Engineer: The target is a ChrR-like cupin domain-containing protein from Alphaproteobacteria, and its site spans several strands and adjoining loops. The binder is a 94-residue minibinder.

Target sequence: MDLLNQDKHTWERYTGTSLGRTVDYSGTILGFHDDAHVDVLYRWAPNAYCHFHRHFAPASSIVLEGEFHVYDYVDGKEVGHRIRQVGDYSHTSGIEDHIEQGGPEGALVIFSLYAPDGVLTQRLDDDGSVMQTVTLDALKTKHTALL

Starting binder: GEELNQYEIQMGTIRRVLKQYQAAAKKLPSIRGDTKEFKKALKEYEKLYEEFKKAVEEGDLKEQRKVSRKIRKVMAEIYRISLNIIRKQEAAAQ

The predicted pose of the binder on its target:
């Protein structure tokens, strides 16, 4: 599979505002590899963000293009900022609240998520209240509908 | 270094999640037991974080690896308890 040939993927675009920042990123489900794994390719527009969210599922990721910023939050305050360059591999197995950003030329990042109990993430409102729970089953249903 | 910072960020997030679950438990009795288990697991995480921090300060790589393994086990328990709470909250919202 040619991950870098973006024209070969069916992208879902997400836009809006989160933590007072412009949301503009896109995702495509690459596949499900049993009842517990999903691989997703995400693309951030230049300098734009994803939604503020809580991460539950263990995830591995690799930055494929651009520059990828991760801002960690606790009690409404930014407590961490990681800048990830092309080729950066990362793994996390902990519960974290964060918002991510594409660099000046955007970012392309592959994620592999392991969710044996089905919960991937929760989208958060600006005050940290849970707005939506994203599950593996919901992604499977969406993916099947797009085929 | 980076591992210690990540554990500290995760500890802060888990503390906030506990506060949210405690508030929810006032109105949803079915998660009160789970919330108490979550709190107990957070206390263990905090203890292990201090042990890890000490191992980093002392440069003890063997102890760092040992404590990190225990932290991962406690994080898995926190995750499992969180899933129980989330599922019960969603069921109550039906």
């Amino acid at each position: 599979m040619d991950l870098l040939n973006q024209d070969k993927h069916t992208w879902e675009r997400y836009t809006g505002t989160s933590l007072g920042r412009t949301v503009d990123y896109s995702g495509t489900i690459l596949g499900f590899h049993d009842d517990a794994h999903v691989d997703v390719l995400y693309r951030w527009a230049p300098n734009a963000y994803c939604h503020f969210h809580r991460h539950f599922a263990p995830a591995s990721s690799i930055v494929l293009e651009g520059e990828f910023h991760v801002y960690d939050y606790v009690d409404g305050k930014e407590v961490g900022h990681r800048i990830r360059q092309v080729g950066d591999y990362s793994h996390t197995s902990g519960i974290e609240d964060h918002i991510e950003q594409g660099g000046p030329e955007g970012a392309l990042v592959i994620f592999s998520l392991y969710a044996p109990d089905g919960v991937l993430t929760q989208r958060l409102d600006d005050d940290g209240s849970v707005m939506q729970t994203v599950t593996l089953d919901a992604l499977k249903t969406k993916h099947t509908a797009l085929l | 270094g980076e591992e210690l910072n990540q554990y500290e960020i995760q500890m802060g997030t888990i503390r906030r999640v506990l506060k949210q679950y405690q508030a929810a438990a006032k109105k949803l009795p079915s998660i009160r037991g789970d919330t108490k288990e979550f709190k107990k697991a957070l206390k263990e995480y905090e203890k292990l974080y201090e042990e890890f921090k000490k191992a980093v300060e002392e440069g003890d790589l063997k102890e760092q690896r040992k404590v990190s393994r225990k932290i991962r086990k406690v994080m898995a328990e926190i995750y499992r308890i969180s899933l129980n709470i989330i599922r019960k909250q969603e069921a109550a919202a039906q």

How do they meet?

Analyst: All structures and outcomes here are predictions, so experiments might show different effects on binding. Binder helix 1 lies against charged strand residues, including target Arg54, Asp72 and Glu96. Helix 3 covers the loops carrying target Phe56, Asp117 and Val119.

Engineer: With the start as our working design, what does Val17Phe/Met75Gln/Leu83Arg do?

Analyst: Predicted affinity is far lower, and no reliable pose emerges. Originally, Val17 in helix 1 rests against target Arg54, while in helix 3 Met75 meets target Gly94 and Leu83 meets target Asp117 and Val119. Added bulk or polarity may disrupt that packing, but the effects cannot be separated.

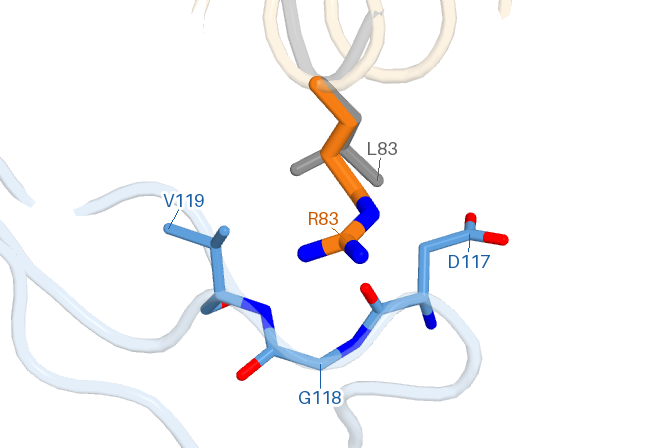
Leu83Arg is overlaid on the earlier pose near target Asp117 and Val119, with the old side chain gray, the new one orange and target residues blue. Here and below, any dashes link polar atoms that lie close in one sampled model; the text goes by what most predictions agree on, which may be fewer bonds.

Engineer: What about Gln20Glu/Arg72Glu/Ile78Leu?

Analyst: Predicted affinity is higher, and this becomes the working design. In helix 1, Gln20 hydrogen-bonds to target Arg54 and the Gly128 backbone; glutamate trades those bonds for a salt bridge with Arg54. In helix 3, Glu72 only grazes target Ile95's neighbor Ser93, and Leu78, like the isoleucine, only grazes Ile95 itself. Charge pairing is a plausible cause, though it is not isolated.

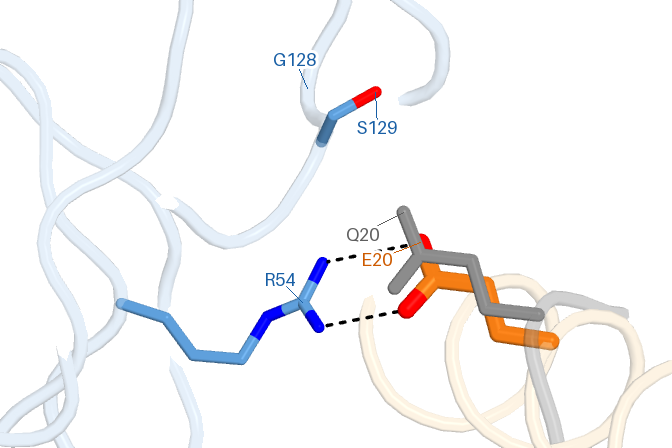
Gln20Glu is shown with target Arg54, Gly128 and Ser129.

Engineer: How does Glu20Ile/Ser82Val compare?

Analyst: It has far lower predicted affinity and cannot be placed with confidence. Isoleucine cannot form the salt bridge to target Arg54, and valine puts a branched side chain where the small Ser82 of helix 3 fits against target Phe56. Either could contribute.

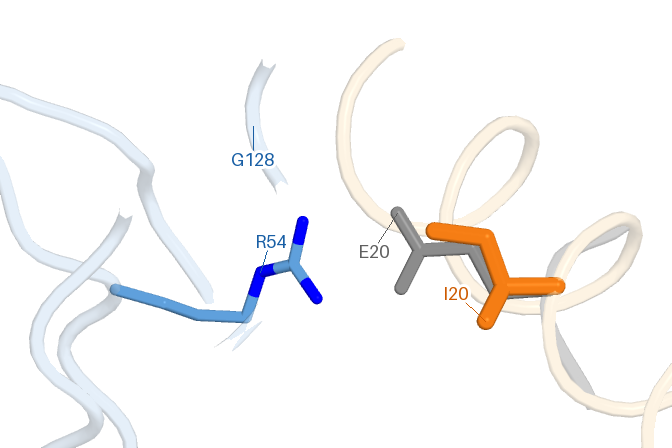
Glu20Ile is overlaid on the earlier pose beside target Arg54 and Gly128.

Engineer: And Tyr79Phe/Leu83Tyr, both in helix 3?

Analyst: Predicted affinity is about the same, so the working design stays. Without the hydroxyl, Phe79 loses the hydrogen bond to the target Val119 backbone, but it keeps target Phe56, Ala57 and Pro58 and adds Ser93 through Ile95. Tyr83 covers target Asp117 and Val119 as leucine does. Gains and losses may balance.

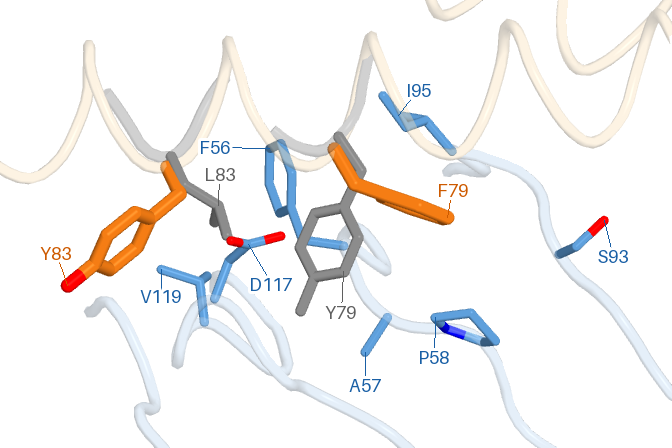
Tyr79Phe/Leu83Tyr is shown with target Phe56, Pro58, Ile95, Asp117 and Val119.

Engineer: What happens with Gly1Asn/Leu83Tyr?

Analyst: The pair gives higher predicted affinity, and both mutations are kept. Position 1, in a loop, makes no lasting target contact before or after. Tyr83 again lies against target Asp117 and Val119, while binder Tyr79 gains packing with target Pro116 and Asp117. A closer fit to that loop may help, though neither mutation can take sole credit.

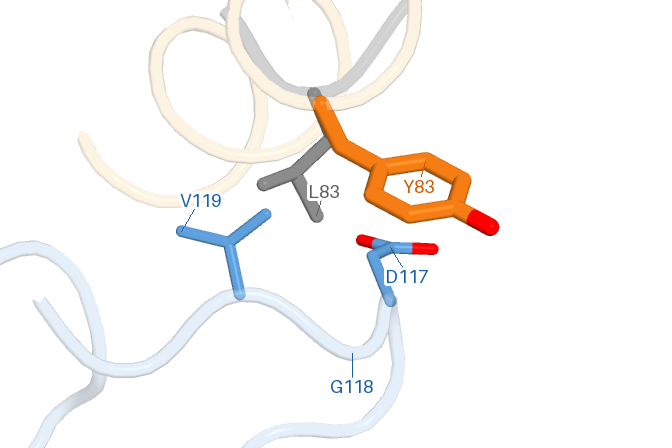
Leu83Tyr is shown beside target Asp117, Gly118 and Val119.

Engineer: What about Ile9Glu/Thr13Lys/Glu20Arg along helix 1?

Analyst: Predicted affinity is far lower, with no dependable pose. Ile9 packs against target Asp72 and Val79, and Thr13 against target Ile95 and Glu96, so both mutations put charges into packed positions. Glu9 would face target Asp72, and Arg20 would face target Arg54, suggesting repulsion at both places.

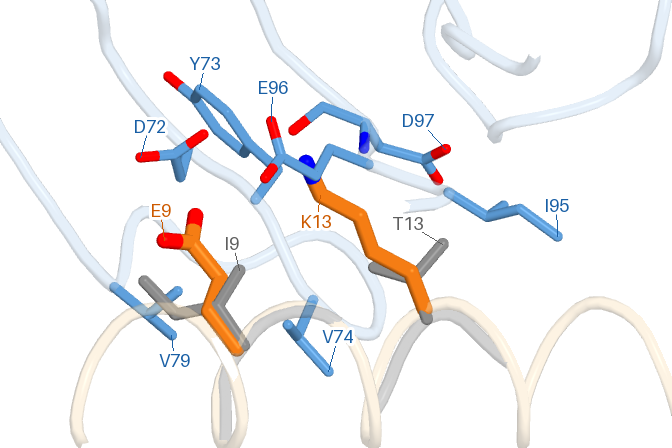
Thr13Lys and Ile9Glu are overlaid on the earlier pose near target Asp72, Val79, Ile95 and Glu96.

Engineer: And Gly12Tyr/Thr13Val in the same helix?

Analyst: Far lower affinity is predicted here too, and the placement is uncertain. Gly12 just brushes target Val74, perhaps leaving no room for a ring. Valine keeps the shape of Thr13 but removes its hydroxyl beside target Ile95 and Glu96. Crowding or lost polarity could be responsible.

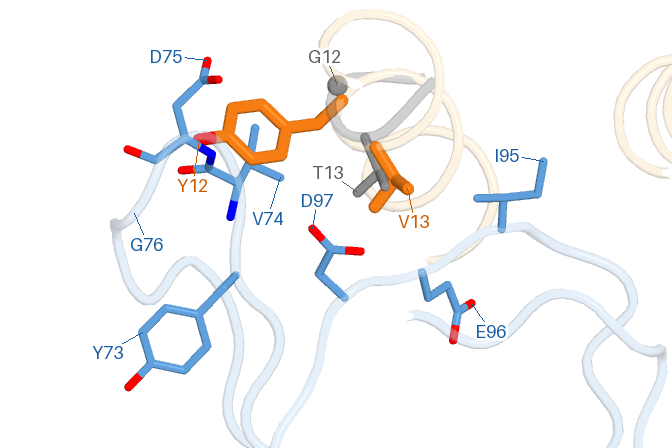
Thr13Val and Gly12Tyr are overlaid on the earlier pose near target Val74, Ile95 and Glu96.

Engineer: How does Gln10Thr/Val17Asp/Tyr83Thr fare?

Analyst: Its predicted affinity is far lower, without a trustworthy pose. Threonine may be too short to keep the hydrogen bond from Gln10, in helix 1, to target Glu96. Asp17 replaces nonpolar packing against target Arg54 with a charge, and Thr83 removes the ring lying on target Asp117 and Val119. Which matters most is unclear.

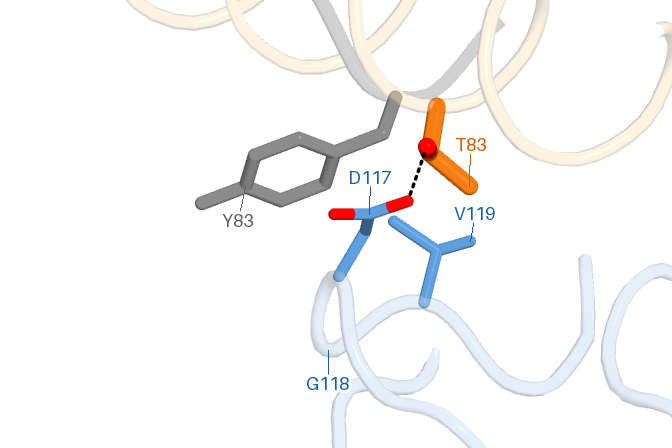
Tyr83Thr is shown with target Asp117, Gly118 and Val119.

Engineer: What does Val17Trp/Tyr21Trp do?

Analyst: It leaves predicted affinity far lower. Trp17 keeps target Arg54, reaches Phe56 and Ile95, and hydrogen-bonds to Asp97, while Trp21 loses tyrosine's faint touch on target Phe56. Along the same helix, binder Gln6 and Gln10 lose their hydrogen bonds to target Glu96. The bulk may lever helix 1 out of position despite the new local contacts.

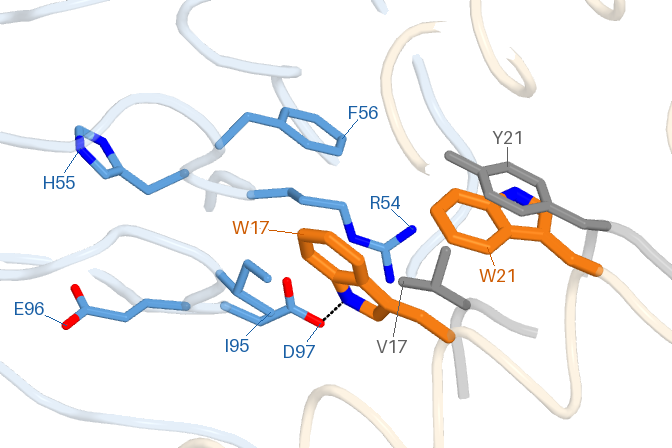
Val17Trp/Tyr21Trp is shown with target Arg54, Phe56, Ile95 and Asp97.

Engineer: What about Thr13Asn/Ile14Val?

Analyst: Predicted affinity is higher, making this the working design. Asn13 keeps the packing against target Ile95 and Glu96, adds Asp97, and hydrogen-bonds to the target backbone at Tyr73 and Asp97. Val14 settles against target Ile95, which isoleucine hardly meets, and binder Tyr83 gains target Gly118. Either mutation could improve the seating of helix 1.

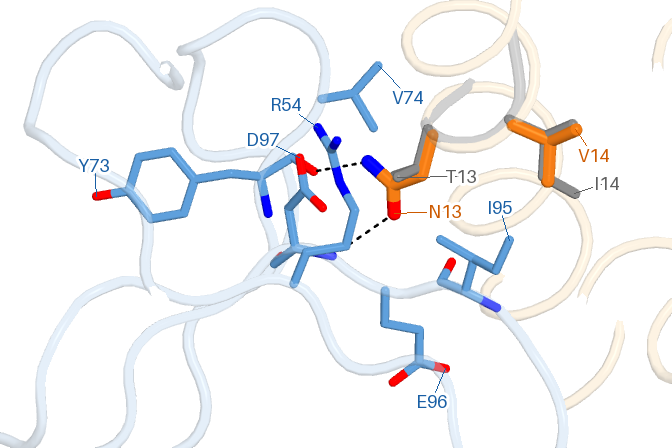
Thr13Asn/Ile14Val is shown with target Tyr73, Ile95, Glu96 and Asp97.

Engineer: And Tyr21Met/Ile86Thr/Glu90Asp?

Analyst: This variant has far lower predicted affinity and no convincing pose. Tyr21 only skims target Phe56, but Ile86 in helix 3 packs against target Phe56 and Val119, a nonpolar patch that probably suits threonine less. The shorter Asp90 may also miss the hydrogen bond Glu90 makes to target Thr133.

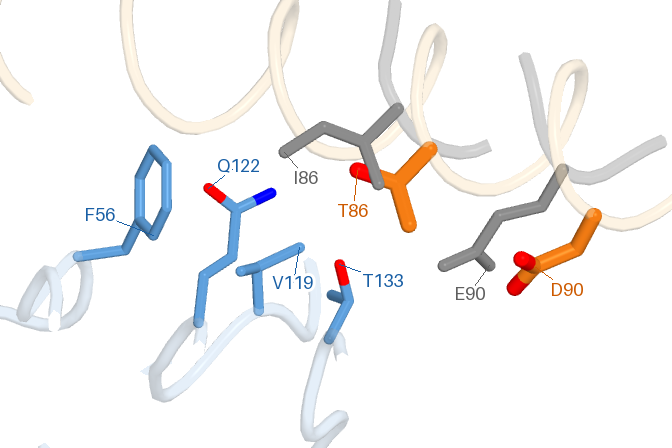
Ile86Thr and Glu90Asp are shown with target Phe56, Val119, Gln122 and Thr133.

Engineer: How does Asn13Thr/Tyr83Ala compare?

Analyst: Predicted affinity is far higher, and both mutations carry forward. The restored Thr13 keeps target Ile95 and Glu96 but gives up asparagine's backbone hydrogen bonds. Ala83 keeps target Asp117 and loses Gly118 and Val119. These contacts do not explain the gain. Alanine might let helix 3 sit more comfortably, but its effect is not isolated.

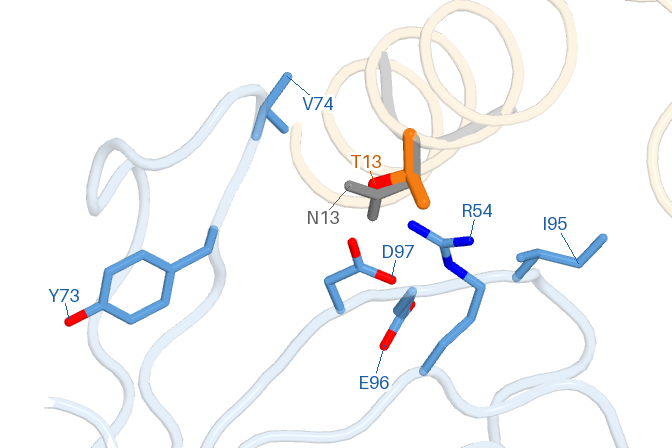
Asn13Thr is shown with target Tyr73, Ile95, Glu96 and Asp97.

Engineer: What happens with Glu20Tyr/Tyr79Glu?

Analyst: Predicted affinity is far lower, and the binder adopts a different pose. Position 20 leaves target Arg54 for Leu3 and Ile110, while position 79 leaves the target's Phe56 and Val119 loops for Gly87 and Tyr89. Losing the salt bridge while putting an acid near target Asp117 may disfavor the original arrangement.

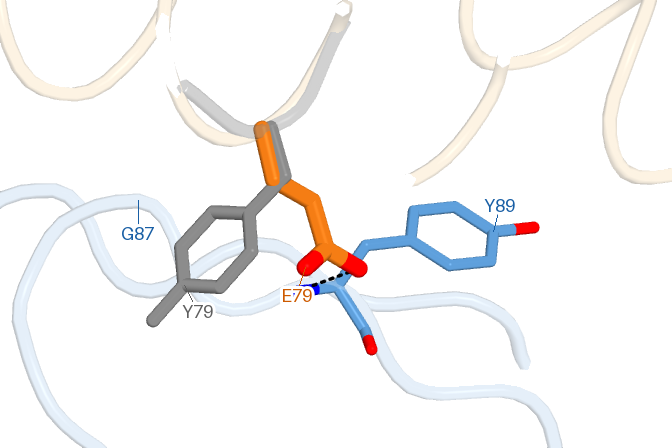
Tyr79Glu is shown near target Gly87 and Tyr89, with the old binder overlaid on the new pose.

Engineer: And Arg80His/Ser82Met in helix 3?

Analyst: Lower affinity is predicted, so neither is kept. His80 retains arginine's packing against target Asp117 and adds a hydrogen bond, while Met82 reaches beyond target Phe56 to Ile95. Binder Tyr79 gains a backbone hydrogen bond to target Gly118 but loses Pro58. Reduced positive charge or shifted packing might outweigh the additions, but the contacts do not settle it.

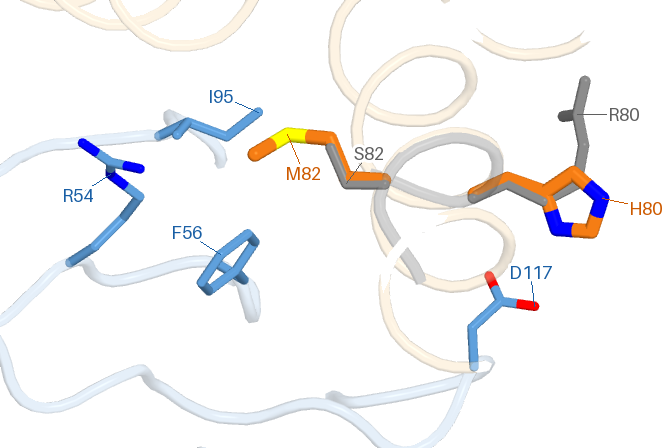
Ser82Met and Arg80His are shown with target Phe56, Ile95 and Asp117.

Engineer: What about Gln10Asn/Leu78Gly/Tyr79Arg?

Analyst: Predicted affinity is essentially unchanged, and the working design stays. Arg79 loses most of tyrosine's broad loop packing, keeping target Pro58 and bonding to the Ser93 backbone. Gly78 loses a slight touch on target Ile95. Asn10 keeps the hydrogen bond to target Glu96 and adds one to the Ile95 backbone, while binder Glu72 bonds to target Ser93. These polar contacts may compensate.

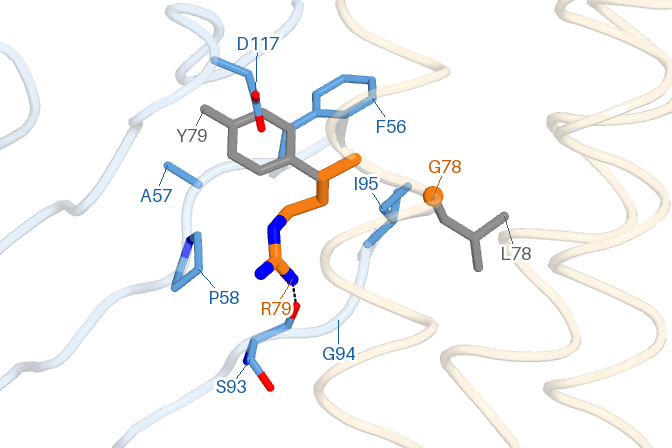
Tyr79Arg and Leu78Gly are shown with target Phe56, Pro58, Ser93 and Ile95.

Engineer: How does Glu20Asp/Glu90Gln fare?

Analyst: Predicted affinity stays about level, and neither is adopted. Asp20 scarcely reaches target Arg54, and Gln90 scarcely reaches target Thr133. A salt bridge and a hydrogen bond thus fade at little apparent cost, perhaps because both are dispensable or because aspartate still attracts the arginine from farther away.

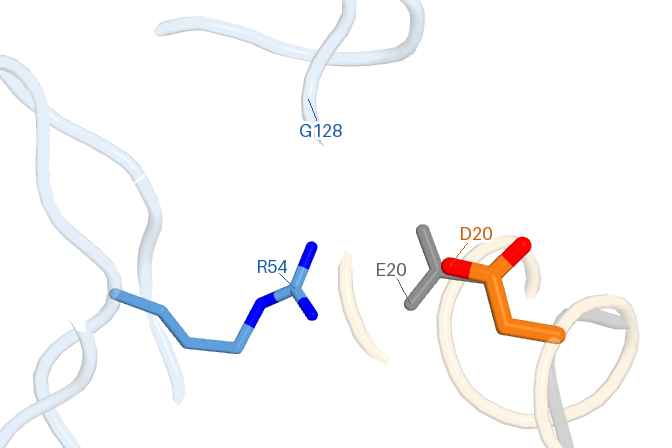
Glu20Asp is shown with target Arg54 and Gly128.

Engineer: Which design comes out best overall?

Analyst: The working design reached with Asn13Thr/Tyr83Ala, which has a confidently modelled interface and far higher predicted affinity than the start. Its net mutations are Gly1Asn/Ile14Val/Gln20Glu/Arg72Glu/Ile78Leu/Leu83Ala.

Final binder: NEELNQYEIQMGTVRRVLKEYQAAAKKLPSIRGDTKEFKKALKEYEKLYEEFKKAVEEGDLKEQRKVSRKIEKVMAELYRISANIIRKQEAAAQ

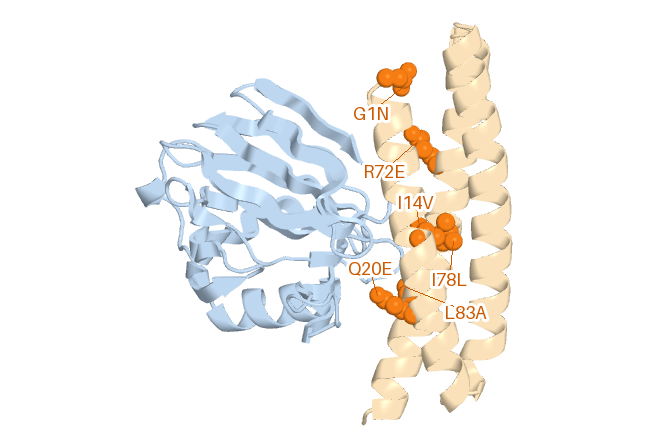
The final complex has the target in pale blue and the binder in pale orange, with side chains that differ from the start as orange spheres.

Engineer: What does this target want from a binder?

Analyst: On helix 1, the predictions favor amides at 6 and 10 to hydrogen-bond with target Glu96, isoleucine at 9 against target Val79, and compact residues at 13, 14 and 17 against target Ile95 and Arg54. An acid at 20 suits that arginine.

On helix 3, they favor an aromatic ring at 79 across the target loops, although arginine is tolerated alongside other mutations. The best combination has small residues at 82 and 83, nonpolar Ile86 against target Phe56 and Val119, and Arg80 and Arg87 beside target Asp117.

They disfavor variants with bulky rings at 12 or 17, charges at 9 and 13, a positive or nonpolar residue at 20, or an acid at 79. Since those mutations come in groups, each individual preference remains an inference.